The target is a STAS/SEC14 domain-containing protein from Aureispira sp.

Target sequence: MERKTKELLFILHPESIVETKVREGITELTLGELDNVTNAVNEIYDSNDEPKASLVIAPPFYLRKEVIKAYSTNNKMRYIALAIVANSFAARLVSGTLLGVRNRVALLQNKKATPSKVFADKEKAIEWLLLELKKVRK

Starting binder, a nanobody, with both chains numbered sequentially: QVQLVESGGGLVQAGGSLRLSCAASGSIDDGLLIGWYRQAPGKQRELVAAITSDGEPYYADSVKGRFTLSRDNAKNTVYLQMNSLKPEDTAVYYCNVLLGRGYWGQGTQVTVSS

Here is the predicted structure of the unmutated complex.
């Protein structure tokens, strides 16, 4: 199952992992697409009742500060675990900041933070997400 | 891109065994995660077992203890040994790269009679 916005591609895989990556030819993420992203994500998570994990491929470009803030605070994901694949120092730094904001928001709402990690290696991220999915299925 | 071909399916009585093979056209050590999936009629395709980069296999709970993954890197082949088969294991079995781009082989039919 796939959903697209102007800037992002979302793929629900048979493993119950939702993969998110930048569409071909896109060189920045913008605030104007936030509502479209929210709608695409909701359609995917509403497609069935199975627990789902999220795999995000970090974009190959820097994000503006306002974009990082908006995506880290607007992203009410129903995933049981989040992995971000970031293979550059800059991408890892941005990803770590985003996760830090999300974890602080969860703490202020008196909620348990969703397990989240940054990986350099996509295969290790997938392996970790499969283990997290196994925990919640039983 | 790596091509994957499934084989080894058949008809077997409950309690029996089958070994499925997934032959790859290229090296499976290049960071590719290979999984076995199954699809019963009218059901969604589900992940059954996967080879990990560290060699520790993933198994769905429905098959844990009954199914065993192995691989032969010299032959670029992944095997699924299926023991203690049950009628609910009846499905078409597929191998694929985890989070693949929707390329599926013909699969191999496994039918377990009661």
């Amino acid at each position: 199952m796939e959903r697209k916005t102007k800037e992002l591609l979302f793929i629900l895989h048979p493993e119950s992992i939702v993969e998110t990556k930048v569409r071909e030819g896109i060189t920045e993420l913008t605030l104007g697409e936030l509502d479209n992203v929210t709608n695409a994500v909701n359609e995917i998570y509403d497609s069935n009742d199975e627990p789902k994990a999220s795999l995000v491929i970090a974009p190959p470009f820097y994000l503006r500060k306002e974009v990082i803030k908006a995506y880290s605070t607007n992203n009410k994901m129903r995933y049981i675990a989040l992995a971000i694949v970031a293979n550059s120092f800059a991408a890892r730094l941005v990803s770590g900041t985003l996760l830090g904001v999300r974890n602080r928001v969860a703490l202020l709402q008196n909620k348990k933070a969703t397990p989240s990690k940054v990986f350099a290696d996509k295969e290790k991220a997938i392996e970790w997400l499969l283990l997290e999915l196994k925990k919640v299925r039983k | 891109q790596v091509q994957l071909v499934e084989s080894g399916g058949g008809l077997v009585q409950a309690g029996g065994s089958l070994r499925l093979s997934c032959a790859a056209s290229g090296s499976i050590d290049d960071g590719l995660l290979i999984g076995w999936y199954r699809q019963a009629p009218g059901k969604q395709r589900e992940l059954v077992a996967a080879i990990t980069s560290d060699g520790e296999p993933y198994y769905a709970d429905s098959v844990k203890g009954r199914f065993t993954l192995s691989r032969d890197n010299a032959k670029n082949t992944v095997y699924l040994q299926m023991n203690s088969l049950k009628p609910e294991d009846t499905a078409v079995y597929y191998c694929n790269v985890l989070l693949g781009r929707g390329y599926w082989g013909q699969g191999t039919q496994v039918t377990v009679s009661s």

Every structure here is computed, and every effect is read from how a structure prediction model scores the interface; nothing is measured.

## Round 1: L33Y

After L33Y, how well does this binder bind?

Result: Probably less well than before, so the starting design remains the running best. Leu33 sits in the binder's first loop, CDR1, and lies against Glu123, Ile126 and Glu127 on a target helix. The model cannot settle on a position for Tyr33, so those contacts can no longer be counted on. A likely reason is size: tyrosine is bulkier than leucine and may not fit the same space.

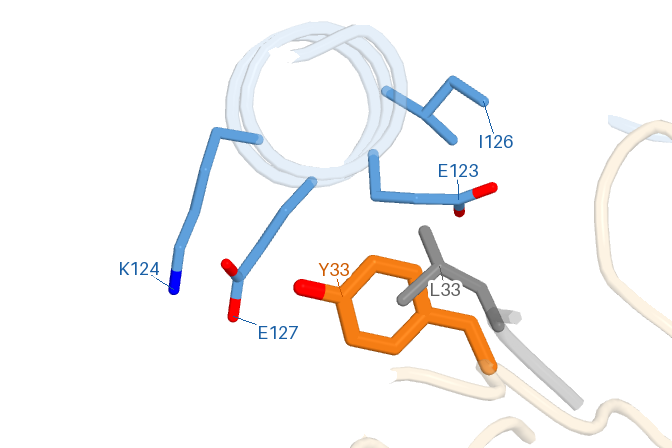
Close-up of L33Y, with the old side chain in gray, the new one in orange, and the target's Glu123, Lys124, Ile126 and Glu127 in blue. The close-ups each come from a single predicted structure, whose polar contacts are dashed; the text counts only contacts that most of the models share.

## Round 2: L33Y and L99P

Does binding survive L33Y and L99P, made together, intact?

Result: No, it is predicted to weaken, and the starting design stays the running best. Leu99, in the third loop (CDR3), nestles among the target's His13, Glu15, Ile17 and Ile126, while its backbone hydrogen-bonds to Glu15. Neither Tyr33 nor Pro99 gets a reliable placement. Proline is rigid and offers less greasy surface than leucine, which may suit this spot poorly. But L33Y already scores worse alone, so the pair does not show what L99P does by itself.

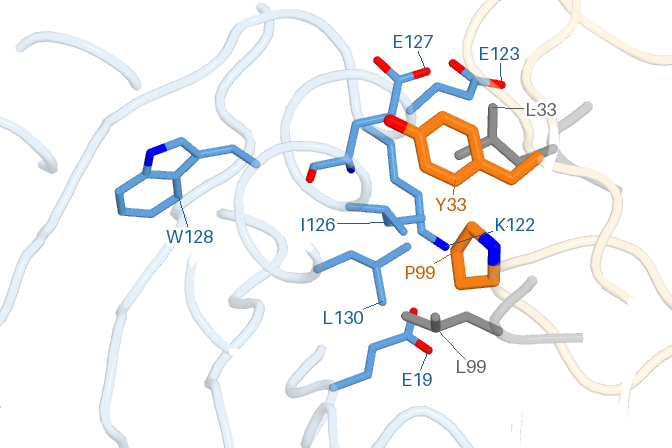
Close-up of L33Y and L99P, the variant laid onto the earlier design's pose, with the target's Glu19, Lys122, Glu123, Ile126, Glu127, Trp128 and Leu130.

## Round 3: S53I and G100L

True or false: S53I and G100L together strengthen binding to the target.

Result: False; binding is predicted to get weaker, and the running best is unchanged. Ser53, in the second loop (CDR2), hydrogen-bonds to the target's Glu127 through both its backbone and its side chain. Gly100, in CDR3, makes only slight contact with His13. Neither replacement is placed with confidence. Isoleucine's side chain cannot hydrogen-bond, so it has no substitute for serine's link to a charged glutamate. That may explain part of the loss, though G100L could contribute too.

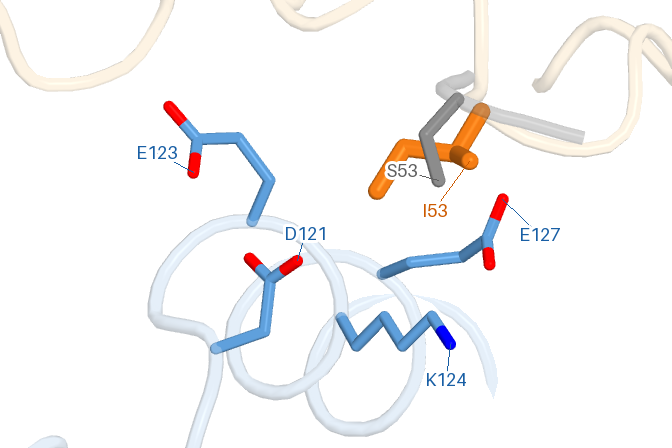
Close-up of S53I, with the target's Asp121, Glu123, Lys124 and Glu127.

## Round 4: D30K and L98Q

Is the effect of D30K plus L98Q on affinity positive, negative, or null?

Result: Negative, by prediction, and the starting design is still the running best. Asp30, in CDR1, has no steady contact with the target to lose. Leu98, in CDR3, rests on Ile126. The model is unsure where either new side chain goes. Glutamine is polar, so it is probably a poorer partner for greasy Ile126 than leucine is. The two substitutions are not separated, however.

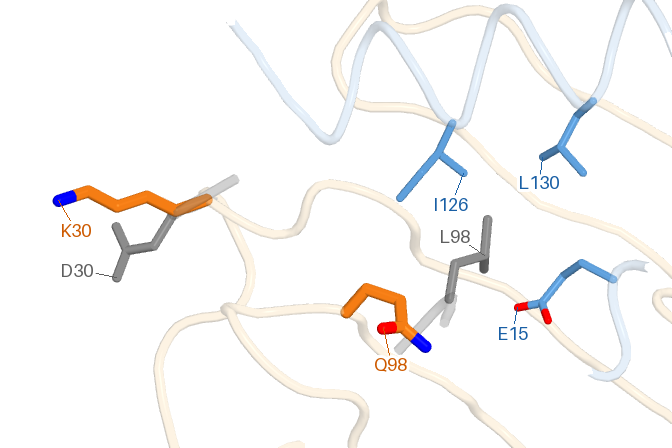
Close-up of D30K and L98Q, the variant laid onto the earlier design's pose, with the target's Glu15, Ile126 and Leu130.

## Round 5: T52N

After T52N, how well does this binder bind?

Result: Probably much better than before, and T52N is carried forward into a new running best. Thr52, in CDR2, leans on the target's Glu127. Asn52 touches both Glu123 and Glu127 and adds a hydrogen bond to Glu127. Its neighbor Ser53 shifts its hydrogen bonds, backbone and side chain alike, from Glu127 to Glu123. One cost appears: the binder's Glu56 now sits near Glu127, negative beside negative. Asparagine's polar amide is well suited to a charged glutamate, which probably helps. Because this is a single substitution, the predicted gain belongs to it.

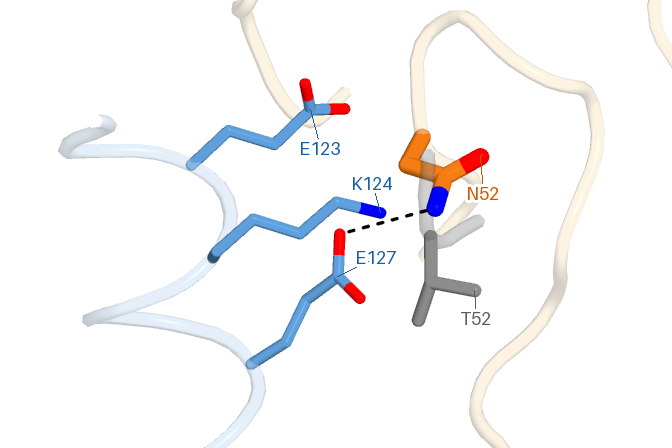
Close-up of T52N, with the target's Glu123, Lys124 and Glu127.

## Round 6: L98Y and L99S

Does binding survive L98Y and L99S intact?

Result: No, it is predicted to weaken badly, and the T52N design remains the running best. In that design Leu98 lies against Glu15, and Leu99 still fills the space between His13, Glu15, Ile17 and Ile126, with its backbone bonded to Glu15. Both replacements lose a dependable position. Serine is small and polar, so it probably cannot fill the greasy spot that Leu99 occupies. How much of the drop comes from Tyr98 is unknown.

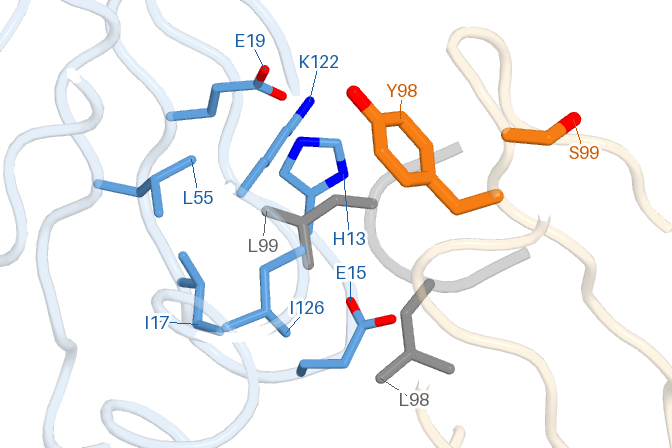
Close-up of L98Y and L99S, the variant laid onto the earlier design's pose, with the target's His13, Glu15, Ile17, Glu19, Leu55, Lys122 and Ile126.

## Round 7: Y59S and L98I

True or false: Y59S and L98I together strengthen binding to the target.

Result: False; binding is predicted to get much weaker, and the running best stands. Tyr59, in CDR2, hydrogen-bonds to the target's Lys134 through its backbone, and Leu98 touches Glu15. Neither Ser59 nor Ile98 is confidently placed. Serine still has a backbone, and isoleucine is as greasy as leucine, so the contacts do not explain so large a drop.

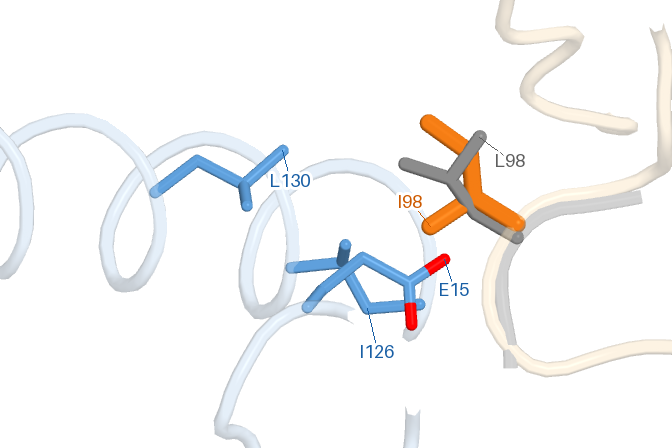
Close-up of L98I, with the target's Glu15, Ile126 and Leu130.

## Round 8: G31R and D54K

Is the effect of G31R plus D54K on affinity positive, negative, or null?

Result: Positive, by prediction, and both substitutions join T52N in the running best. The contacts make this surprising. Asp54, in CDR2, forms a salt bridge with the target's Lys124; Lys54 puts a positive charge beside that positive charge instead. Arg31, in CDR1, grazes Glu123 just as Gly31 does. Asn52 loses its packing against Glu123 and Glu127, and Ser53 loses its backbone bond to Glu123. The one listed gain is Tyr37 of the binder resting on Pro14. The contacts do not account for the predicted gain, and neither substitution can claim it alone.

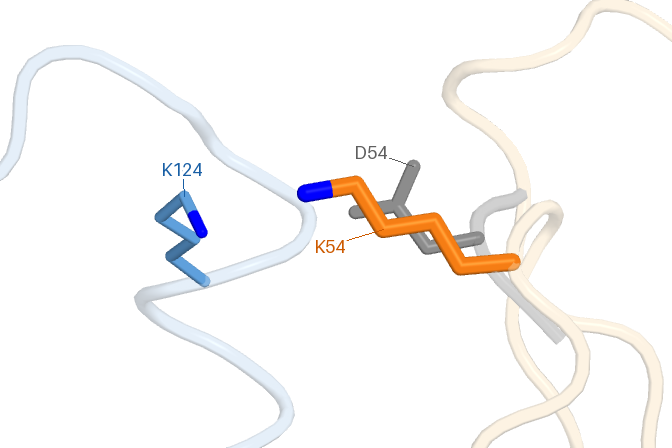
Close-up of D54K, with the target's Lys124.

## Round 9: Y58L and G100H

After Y58L and G100H, how well does this binder bind?

Result: Probably less well than before, so neither is kept. Tyr58, in CDR2, spans the target's Leu130 and Lys134, whereas Leu58 reaches only Leu130. The binder's Asp61 also loses its contact with Lys134. His100 brushes His13 no more firmly than glycine does. There are gains: Arg31 forms a salt bridge with Asp121, Asn52 packs against Glu127 again, and Ser53 regains its backbone bond to Glu123. They do not appear to compensate, perhaps because the smaller leucine gives up the reach to Lys134.

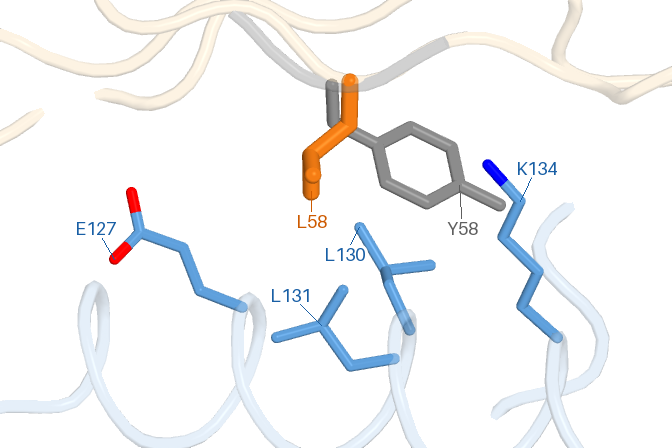
Close-up of Y58L, with the target's Glu127, Leu130, Leu131 and Lys134.

## Round 10: R31A and L98V

Does binding survive R31A and L98V intact?

Result: No, it is predicted to weaken sharply, and the running best keeps Arg31 and Leu98. Arg31 makes only light contact with Glu123, while Leu98 lies against Glu15. Neither Ala31 nor Val98 has a trustworthy position. Alanine removes a positive charge near a glutamate, and valine is shorter than leucine; either could matter, and the pair does not say which.

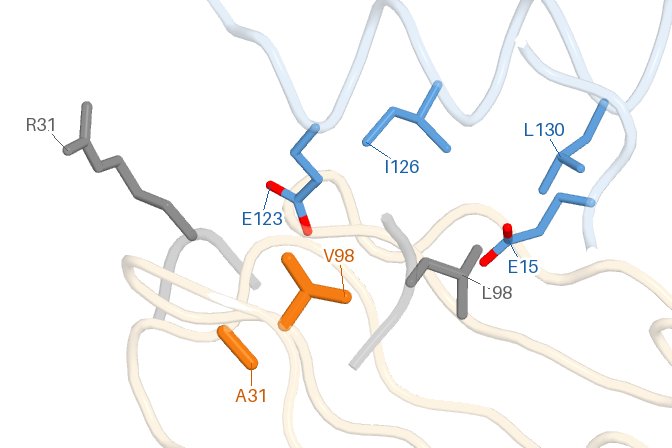
Close-up of R31A and L98V, the variant laid onto the earlier design's pose, with the target's Glu15, Glu123, Ile126 and Leu130.

## Round 11: L32M and L98M

True or false: L32M and L98M together strengthen binding to the target.

Result: False; binding is predicted to get weaker, and the running best does not change. Position 32, in CDR1, touches Glu123 only lightly with either residue. Met98 keeps Glu15 and adds Leu130. Asn52 also regains Glu123, and Ser53 hydrogen-bonds to it through backbone and side chain. Against all this stands one listed loss, the backbone hydrogen bond from Leu99 to Glu15. That loss may weigh heavily, but the contacts alone do not settle the matter.

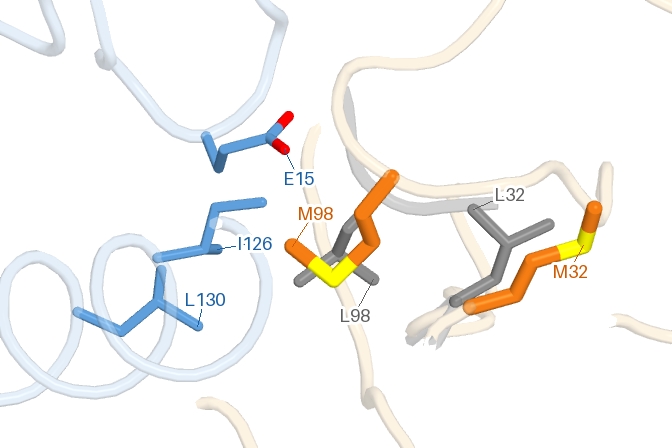
Close-up of L32M and L98M, with the target's Glu15, Ile126 and Leu130.

## Round 12: L32K and I34M

Is the effect of L32K plus I34M on affinity positive, negative, or null?

Result: Positive, by prediction, and both substitutions enter the running best. Leu32 only grazes Glu123, but Lys32 forms a salt bridge with it. Position 34, also in CDR1, has no steady target contact before or after. Nearby, the backbone of Leu33 gains a hydrogen bond to Glu123, and Leu98 settles against Ile126. The pairing of opposite charges is the likeliest reason for the predicted gain, though I34M is not ruled out as a contributor.

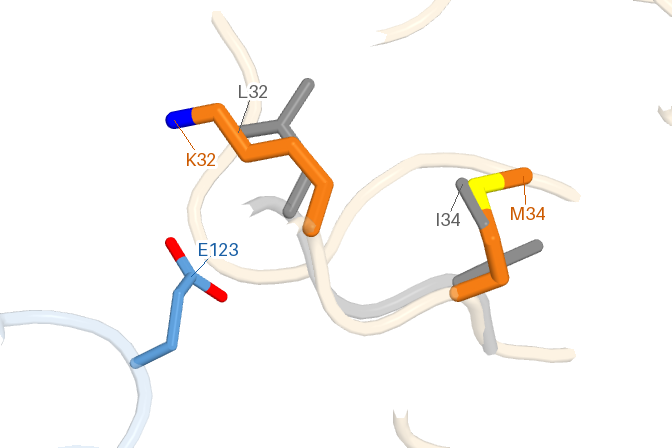
Close-up of L32K and I34M, with the target's Glu123.

## Round 13: K32L and L99F

After K32L and L99F, how well does this binder bind?

Result: Probably far less well than before, so Lys32 and Leu99 stay in the running best. K32L gives up the salt bridge with Glu123. Leu99 now touches His13, Glu15, Ile17, Glu19 and Ile126, and its backbone still bonds to Glu15. Neither new side chain is placed reliably. Phenylalanine is greasy too, but bulkier, and may not fit among so many neighbors. The two losses cannot be weighed separately.

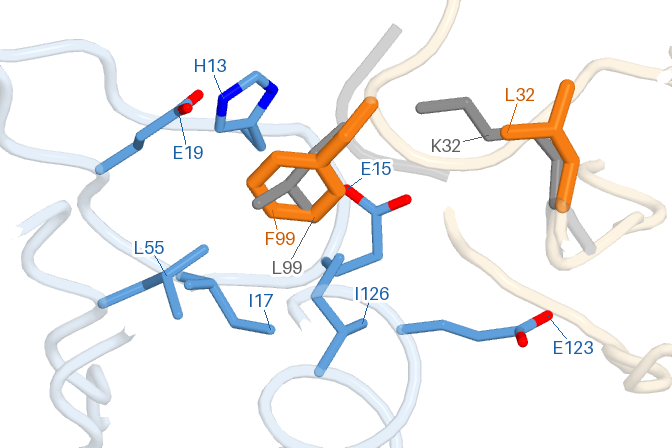
Close-up of K32L and L99F, with the target's His13, Glu15, Ile17, Glu19, Leu55, Glu123 and Ile126.

## Round 14: R31Y and L33N

Does binding survive R31Y and L33N intact?

Result: Yes, about intact by prediction, but with no gain the running best is left as it is. Tyr31 lies against Glu123 more firmly than Arg31 does. Asn33 keeps the backbone hydrogen bond to Glu123, and its side chain adds bonds to that residue's side chain and backbone. In exchange, it loses leucine's packing against Glu123 and Ile126, keeping only Glu127. Polar gains probably offset greasy losses.

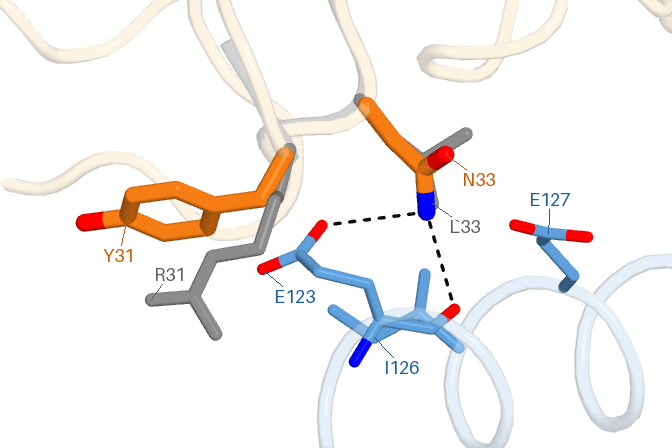
Close-up of R31Y and L33N, with the target's Glu123, Ile126 and Glu127.

## Round 15: R31Y and K32G

True or false: R31Y and K32G together strengthen binding to the target.

Result: False; binding is predicted to get weaker, and neither substitution is kept. Tyr31 has no steady contact this time, and Gly32 only skims Glu123 where Lys32 holds a salt bridge. The binder's Gln44 also loses its hydrogen bond to Asn48, while Ser53 gains a backbone bond to Glu123. Glycine has no side chain to carry a charge, so the lost salt bridge is a plausible cause. R31Y is also part of the roughly neutral pair in round 14, which fits that reading without proving it.

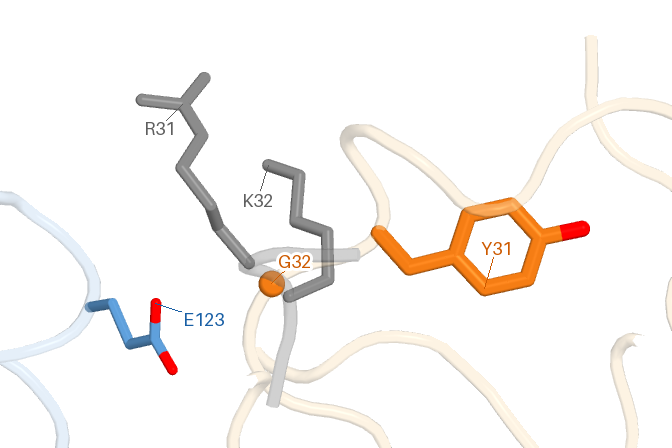
Close-up of R31Y and K32G, with the target's Glu123.

## The best design

The overall best is the running best from round 12. It carries G31R, L32K, I34M, T52N and D54K, and is predicted to bind far better than the starting design.

Final binder sequence: QVQLVESGGGLVQAGGSLRLSCAASGSIDDRKLMGWYRQAPGKQRELVAAINSKGEPYYADSVKGRFTLSRDNAKNTVYLQMNSLKPEDTAVYYCNVLLGRGYWGQGTQVTVSS

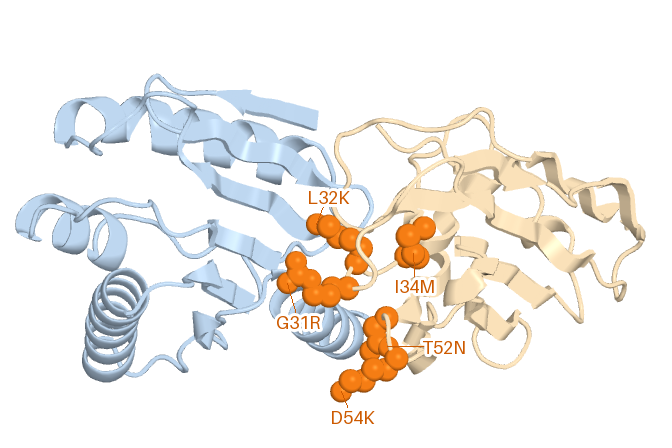
The whole final complex, with the target in pale blue, the binder in pale orange, and the side chains that differ from the start as orange spheres.

## What this target wants from a binder

The predictions favor a binder that meets a helix with two characters. Its acidic residues, Glu123 and Glu127, call for polar or positive partners. Asn52 is the clearest case, since it is tested alone. Lys32 has good but indirect support: it arrives in a pair with a predicted gain, and both pairs that remove it are predicted to do worse.

The greasy side of the site, around Ile126 and nearby Ile17, favors leucine. At position 99, proline, serine and phenylalanine all appear in pairs predicted to be weaker. At position 98, so do glutamine, tyrosine, isoleucine, valine and methionine. No test isolates either position, but keeping both leucines is the safer choice. Position 33 is more flexible: tyrosine alone is predicted to do worse, while asparagine, paired with R31Y, roughly holds its own.

Toward Leu130 and Lys134, the predictions favor keeping Tyr58 and Tyr59, each on the evidence of one paired test. Ser53 deserves the same caution, as its hydrogen bonds serve the acidic helix.

What to avoid, then, is swapping out the CDR3 leucines, crowding position 33 with tyrosine, or giving up the positive charge at position 32. Lys54 remains a puzzle: it belongs to a pair with a predicted gain, yet it sits near the target's Lys124, so it is no reason to seek out matching charges elsewhere.